Shaping a nanobody against a DUF3168 protein

A lone tryptophan sits among glutamines and tyrosines in a patch of strands and loops on the target, a DUF3168 domain-containing protein from Actinomycetes. The binder is a nanobody that meets this patch with its CDR2 and CDR3 loops. Every structure and every change in binding described here comes from computation, not experiment.

Target sequence: MTALTPAVATAVDALREHFAGKPVEVTPDGAGGAFVIVNDIEVGPSYTPSTTWLGFQVSAAYPSADVYPHYTGKLTRTDGQPHGPAIQQVDWQNRPAMQLSRRSNGWRAGIDNAALKAEKVITWLVTQ

Starting nanobody: QVQLVESGGGSVQAGGSLRLSCAASGKSLSDYAMGWFRQAPGKEREGVAALVAGLGATYYADSVKGRFTVSLDNAKNTVYLQMNSLKPEDTALYYCAAALDLGGLYDDAAGYDYWGQGTQVTVSA

Predicted structure:
């Protein structure tokens, strides 16, 4: 099992701080990165269920690499409309999931980080 | 450069099974998004299934869910499409495709950089 790179380990610590009070699952990816699942994410009344998990990989190339894409459990919009084109129904890590395809415009190592990116993706999802 | 070669096509009666293979040379497919596409005569090419092994993600078109399974054998550097319960509507030329950094939807052919020449699948009633 390949240990997390120092940068990935630091990102995991920052994620646990940012999402303090929410269970965070971390699994090494075997190449120096990690798969991360943050549980108890509120996505609000626009979805059923209104709470889900948020999953993503922080690759060994982090912080130079963007954190992309993100995954949640399967959600249904309460307005009855289909999800938009940035959302695809997939399986991820043996879980039924939705993929949220939110690549950063101009990812900046040392300024942008995994925790801030996760928050941006959640905000985007809840304002769809 | 990645070269992709499909094989395993053929003729089969409805209800039958086939397994398509897509062997790669030059690069490890574990670093790629791999897609299966098909095109019937007179129709547009459509995405059927996709796999991103590094992420542990898979996608299936609604028309094939539960019948088709995509998988990767890292040791053989080969992606497979297992096709069960085949229907005449599945008759098409099947293509394997690869993208190093897929920026779009799994079923969007425009996002894939490398393509095989295709293998024919014919399903008779």
């Amino acid at each position: 099992m390949t240990a997390l790179t120092p940068a990935v380990a630091t990102a995991v610590d920052a994620l646990r701080e940012h999402f303090a009070g929410k269970p965070v699952e971390v699994t090494p990816d075997g190449a120096g990165g990690a798969f991360v699942i943050v549980n108890d994410i509120e996505v609000g009344p626009s979805y059923t269920p209104s709470t889900t998990w948020l999953g993503f990989q922080v690759s060994a190339a982090y912080p130079s690499a963007d954190v992309y894409p993100h995954y949640t459990g399967k959600l249904t919009r309460t307005d009855g409309q289909p999800h938009g084109p940035a959302i695809q129904q997939v399986d991820w890590q043996n879980r039924p999931a939705m993929q949220l395809s939110r690549r950063s415009n101009g990812w900046r190592a040392g300024i942008d980080n995994a925790a801030l990116k996760a928050e941006k993706v959640i905000t985007w999802l809840v304002t769809q | 450069q990645v070269q992709l070669v499909e094989s395993g096509g053929g003729s089969v009666q409805a209800g039958g099974s086939l397994r398509l293979s897509c062997a790669a040379s030059g690069k490890s497919l574990s670093d790629y998004a791999m897609g299966w596409f098909r095109q019937a005569p007179g129709k547009e090419r459509e995405g059927v299934a996709a796999l991103v092994a590094g992420l542990g993600a898979t996608y299936y078109a609604d028309s094939v869910k539960g019948r088709f399974t995509v998988s990767l054998d890292n040791a053989k550097n080969t992606v497979y499409l297992q096709m069960n319960s085949l229907k005449p509507e599945d008759t098409a030329l099947y293509y394997c495709a690869a993208a190093l950094d897929l920026g779009g939807l799994y079923d969007d052919a425009a996002g894939y950089d490398y393509w095989g020449q295709g293998t024919q699948v014919t399903v008779s009633a």

Residues are numbered sequentially along each chain, not by an antibody scheme. Each step makes swaps in the reference, the best binder so far.

1. What do G54Y in CDR2 and G103L in CDR3 do, given that Gly54 grazes target Phe35 and Gln57, and Gly103's backbone hydrogen-bonds to target Tyr68? Prediction: The modelled interface improves, and this becomes the reference. Tyr54 makes a backbone hydrogen bond with target Gln57, while Leu103 only brushes target Tyr68 and Arg103. The new bond may outweigh the lost one, though neither swap is tested alone.

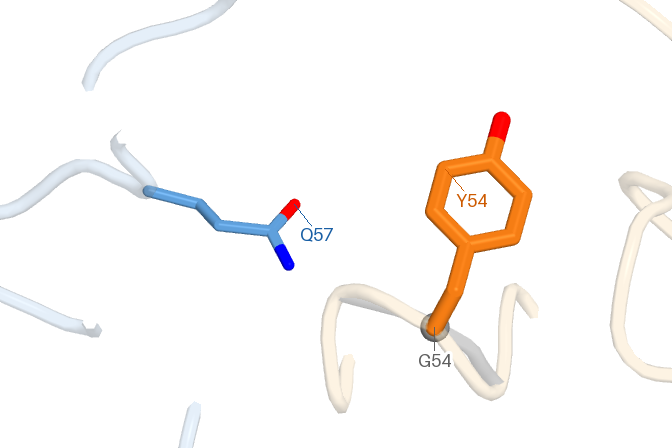
G54Y beside target Gln57, with the old side chain gray, the new one orange and target residues blue. The close-ups each come from a single predicted structure, whose polar contacts are dashed; only those that persist from model to model count as bonds in the text.

2. Can CDR2 take Y54D and Y59F, where Tyr54 bonds to target Gln57 and Tyr59 lightly touches target Gln88 and Gln89? Prediction: Affinity is expected to be far lower, and no reliable pose emerges. Burying a charge at 54 or losing the hydroxyl at 59 could be responsible.

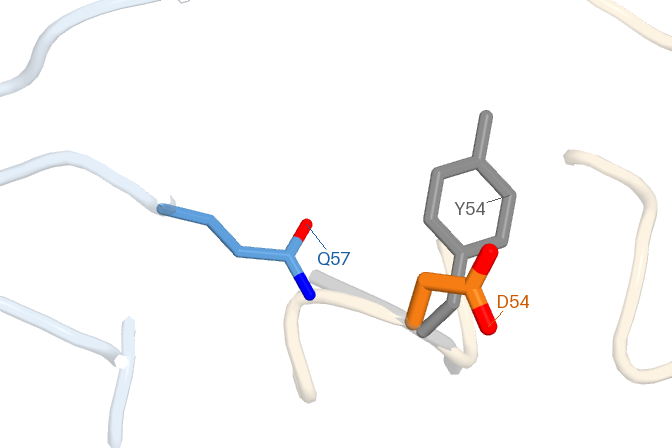
Y54D near target Gln57, overlaid on the reference pose.

3. What follows from A57V in CDR2 and L105K in CDR3? Ala57 skims target Tyr71, Asp91 and Trp92, and Leu105 rests against target Gln88. Prediction: The modelled interface deteriorates sharply, leaving the binder's position uncertain. Lysine may be a poor substitute for leucine's nonpolar surface, or branched valine may crowd its neighbours.

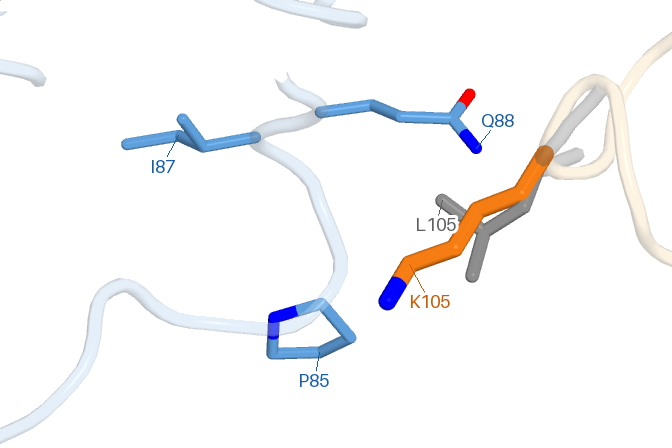
L105K overlaid on the reference pose, with target Pro85, Ile87 and Gln88.

4. How do L55A in CDR2 and D107E in CDR3 fare? Leu55 lies against target Gln57 and Pro69, with backbone hydrogen bonds to target Trp92 and Gln93; Asp107 hydrogen-bonds to target Gln88. Prediction: The variant is expected to bind much more weakly, with no dependable placement. Alanine probably leaves leucine's space unfilled, although the longer acid could also contribute.

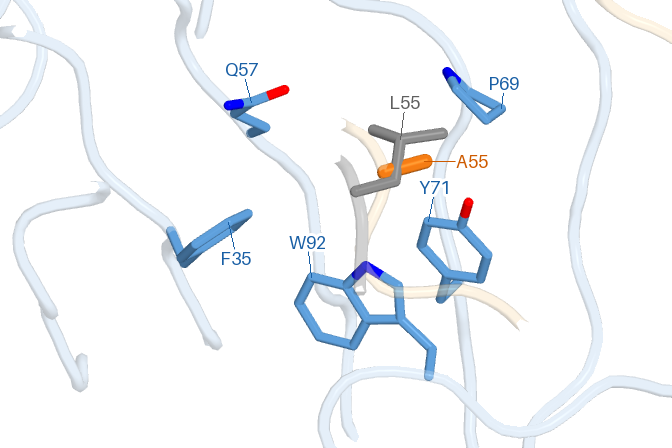
L55A overlaid on the reference pose, amid target Phe35, Gln57, Pro69, Tyr71 and Trp92.

5. What about Y54K and L105T, which replace the binder's tyrosine bonded to target Gln57 and its leucine against target Gln88? Prediction: Computed affinity is lower. Lys54 only grazes target Phe35 and Gln57, and Thr105 still leans on target Gln88. Threonine's smaller nonpolar surface is a plausible cause, but the swaps cannot be separated.

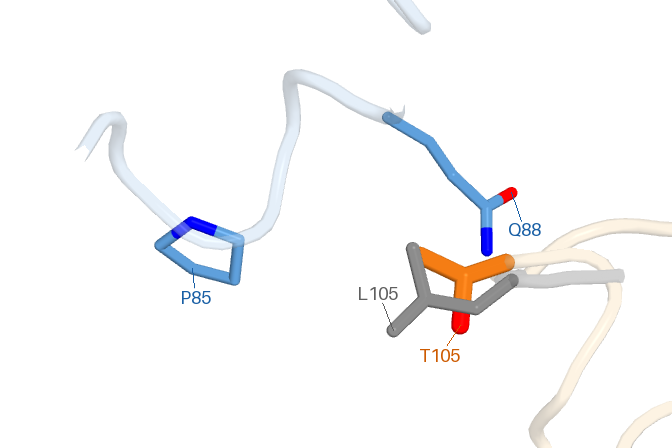
L105T with target Pro85 and Gln88.

6. What happens when Y54K, L55S and T58V all enter CDR2? Tyr54 bonds to target Gln57, Leu55 nestles against target Gln57 and Pro69, and Thr58 pairs backbones with target Asp91. Prediction: The modelled interface deteriorates greatly, and no trustworthy pose remains. Valine could in principle keep the backbone pairing, so small, polar serine at 55 seems a likelier cause.

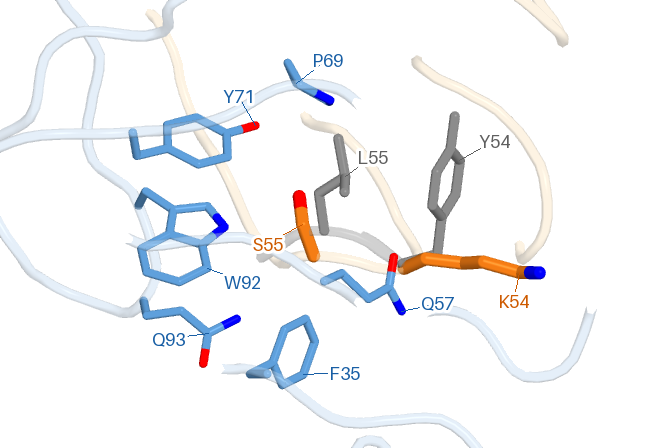
L55S and Y54K overlaid on the reference pose, near target Phe35, Gln57, Pro69 and Trp92.

7. Are L55K and CDR3's Y106Q tolerated? Leu55 covers target Gln57 and Pro69, while Tyr106 lies across target Gln88, Val90 and Gln99, hydrogen-bonding to both glutamines. Prediction: Expected affinity is far lower, and the complex cannot be modelled with confidence. Flexible polar chains probably fail to reproduce the packing of leucine, the aromatic ring, or both.

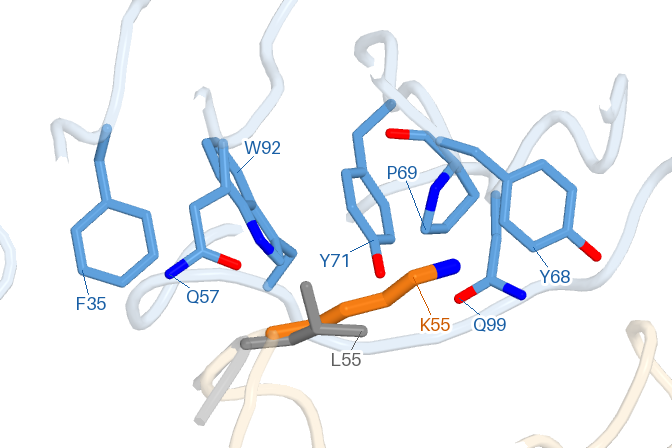
L55K overlaid on the reference pose, among target residues including Gln57, Pro69, Tyr71 and Trp92.

8. Where do Y54H and L105G lead, with Tyr54 bonded to target Gln57 and Leu105 set against target Gln88? Prediction: Modelled binding is much weaker, without a settled pose. Histidine keeps a ring at 54, whereas glycine removes the whole side chain at 105, perhaps the greater loss.

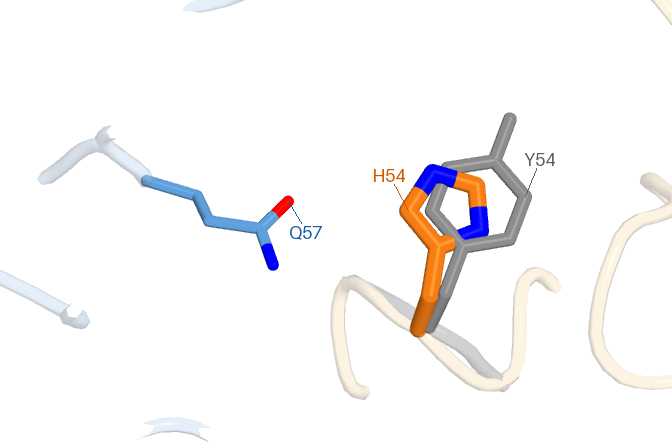
Y54H beside target Gln57, overlaid on the reference pose.

9. What comes of L103G and D107G in CDR3, where Leu103 brushes target Tyr68 and Arg103, and Asp107 hydrogen-bonds to target Gln88? Prediction: The binder is predicted to bind more tightly and becomes the reference, keeping Tyr54. The restored Gly103 touches the target lightly, and Gly107 bonds to target Gln88 through backbone. Binder Asp101 and Gly104 gain backbone hydrogen bonds to target Arg103 and Gln99 respectively, and Leu105 reaches target Ala86. Some contacts go, including Tyr54's bond. The glycines may let CDR3 settle closer.

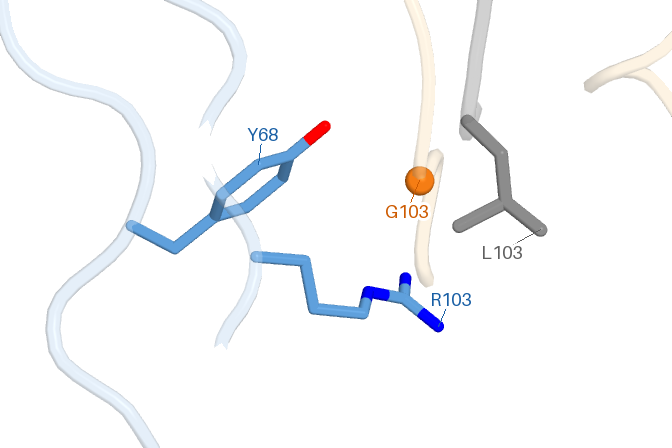
L103G with target Tyr68 and Arg103.

10. How does CDR3 respond to L102Y and L105N? Leu102 skims target Tyr68 and Arg103, while Leu105 now contacts target Ala86, Ile87, Gln88, Gln99 and Ser101. Prediction: The modelled interface deteriorates. Tyr102 finds no lasting contact, and Asn105 hydrogen-bonds to target Gln88. Binder Tyr106 rearranges its contacts and Gly107 loses its bond. A polar link probably cannot repay leucine's broad packing.

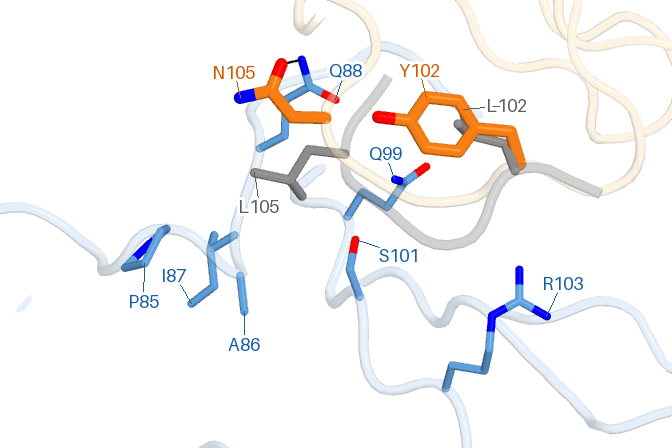
L105N and L102Y, with target residues including Ala86, Gln88, Gln99 and Arg103.

11. What is the effect of Y59W, L105E and G107L? Binder Tyr59 rests on target Gln88, Leu105 spans the patch around that glutamine, and Gly107 bonds to it through backbone. Prediction: Computed affinity is far lower, with no credible pose. Added bulk on either side of the glutamine, or a partly buried charge at 105, might explain this.

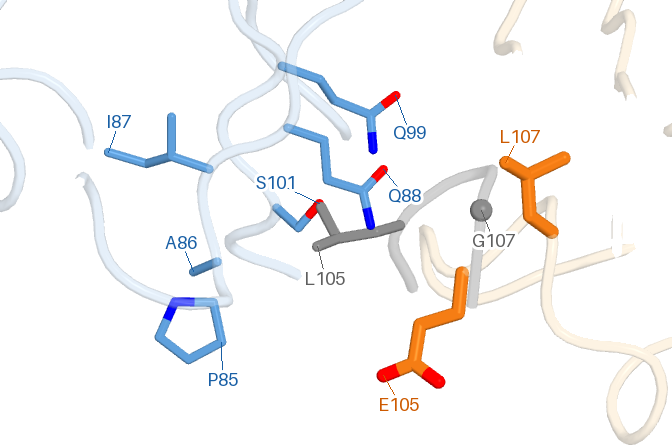
L105E and G107L, with target Pro85 to Gln88, Gln99 and Ser101.

12. Can CDR3 accommodate G104S and L105T, when Gly104 has a backbone hydrogen bond to target Gln99 and Leu105 covers target Ala86 to Gln88? Prediction: Binding is expected to be much weaker, and the pose is unresolved. Threonine also features in step 5's decline, which points toward lost leucine packing without clearing serine.

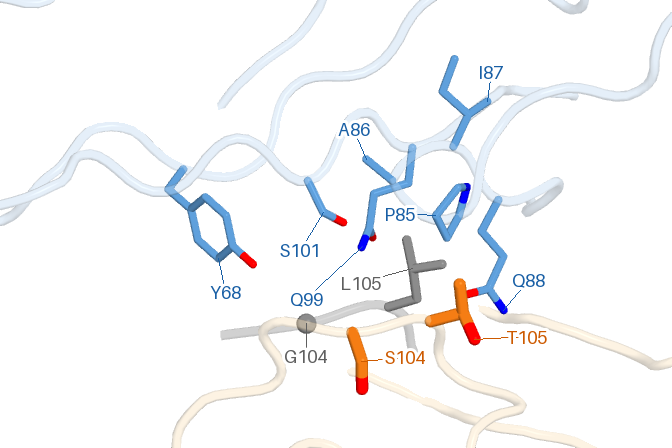
L105T and G104S, with target residues including Tyr68, Ala86, Gln88 and Gln99.

13. What do Y54D and CDR3's D101E bring? Tyr54 now only grazes target Phe35 and Gln57, while Asp101 holds target Arg103 by a salt bridge and a backbone hydrogen bond. Prediction: The modelled interface deteriorates badly, leaving no convincing placement. Glutamate keeps the charge but may overreach the arginine. Asp54, shared with step 2, is just as suspect.

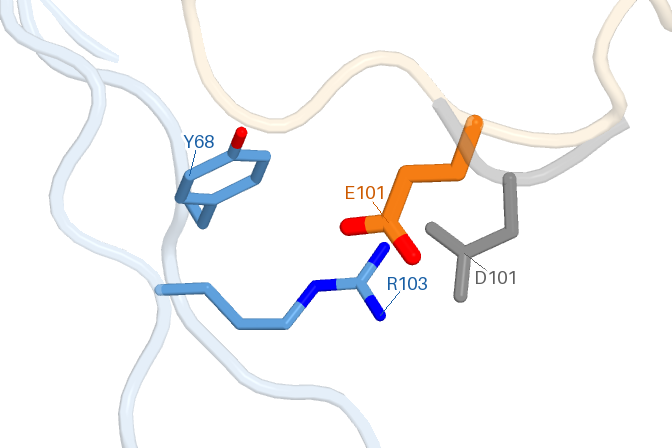
D101E overlaid on the reference pose, with target Tyr68 and Arg103.

14. How do Y54K, G56Q and G104R play out? Binder Tyr54 brushes target Phe35 and Gln57, Gly56 pairs backbones with target Gln93, and Gly104 bonds to target Gln99. Prediction: Computed affinity is higher, and all three swaps join the reference. Lys54 stays in light contact. Gln56 keeps the pairing and adds packing against target Phe35 and Gln93, while Arg104 makes backbone hydrogen bonds with target Tyr68, Gln88 and Gln99. Despite a few losses nearby, these additions may explain the gain. Lysine's presence here also suggests that Thr105 is the trouble in step 5.

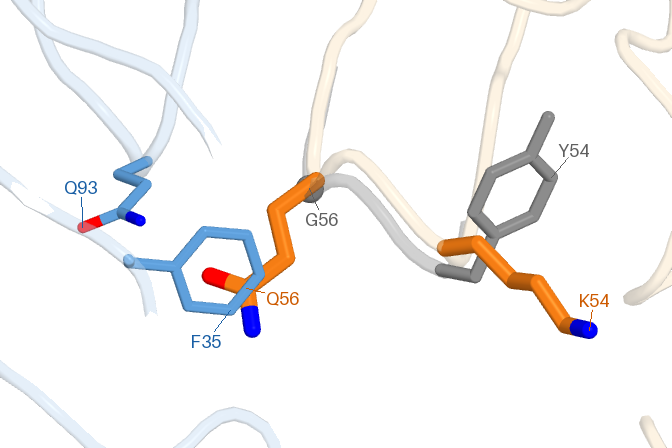
G56Q and Y54K with target Phe35 and Gln93.

15. What if CDR3 receives D101S, G103P and Y106H? Asp101 engages target Tyr68 and Arg103, Gly103's backbone bonds to target Tyr68, Gln99 and Ser101, and Tyr106 covers target Gln88, Val90 and Gln99. Prediction: The variant is predicted to bind more weakly. Binder Ser101 has no stable contact, and Pro103, lacking an amide hydrogen, only skims target Tyr68. His106 keeps the hydrogen bonds but no longer packs against target Val90 or Gln99. New packing by binder Leu102 apparently does not compensate.

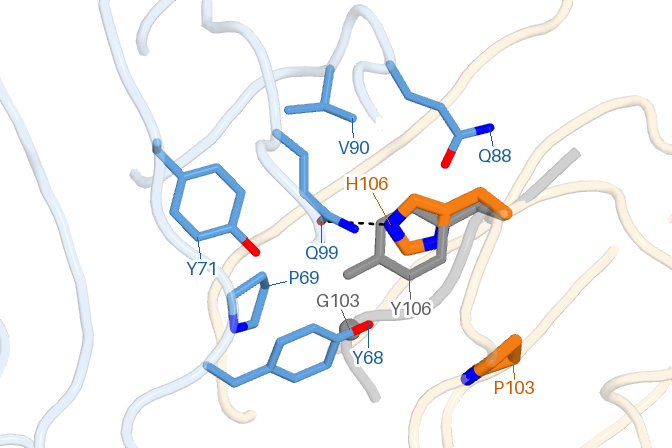
Y106H and G103P, with target residues including Tyr68, Gln88, Val90 and Gln99.

16. What results from Y59L and L105P, where binder Tyr59 lightly touches target Gln88 to Val90 and Leu105 sits against target Pro85, Ala86 and Gln88? Prediction: Expected affinity is far lower, and no pose can be trusted. Proline may distort CDR3 while shortening leucine's reach, and losing the ring at 59 could matter too.

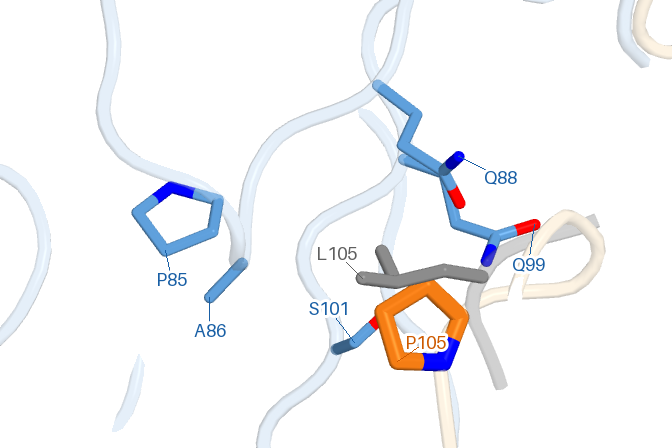
L105P with target Pro85, Ala86, Gln88, Gln99 and Ser101.

The best design overall comes from step 14 and differs from the start by G54K, G56Q, G104R and D107G. It is predicted to bind much more tightly than the start, with a confidently modelled interface.

Final nanobody: QVQLVESGGGSVQAGGSLRLSCAASGKSLSDYAMGWFRQAPGKEREGVAALVAKLQATYYADSVKGRFTVSLDNAKNTVYLQMNSLKPEDTALYYCAAALDLGRLYGDAAGYDYWGQGTQVTVSA

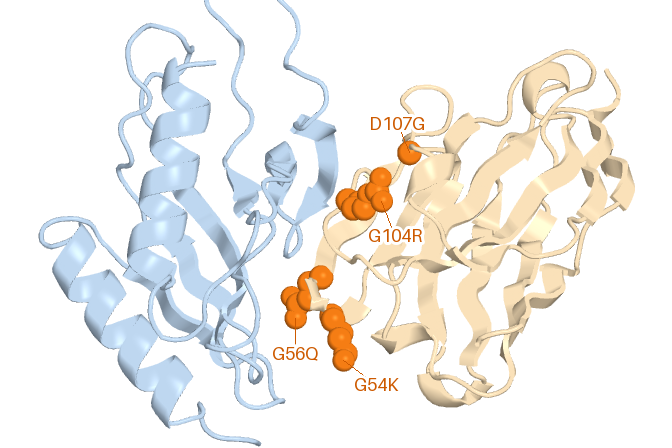
The final complex, with the target pale blue, the binder pale orange and changed side chains as orange spheres.

What does this target want? The predictions favor nonpolar packing surrounded by backbone hydrogen bonds, though swaps always come in groups, so individual roles are inferred. In CDR2, they favor Leu55 against target Gln57 and Pro69, Gln56 against target Phe35, and backbone pairing from positions 56 and 58 to target Gln93 and Asp91. Position 54 accepts tyrosine or lysine. In CDR3, they favor a short acid at 101 facing target Arg103, glycine at 103 and 107, arginine at 104, leucine at 105 beside target Gln88, and tyrosine at 106 over target Val90 and Gln99.

They disfavor small, polar or charged replacements for Leu55 and Leu105, proline in the middle of CDR3, aspartate at 54, and changes to Asp101, Tyr106 or Tyr59, although Tyr59's modest contacts do not explain why. Binder framework Lys65 lies near target Lys74, a like-charge pairing that remains untested.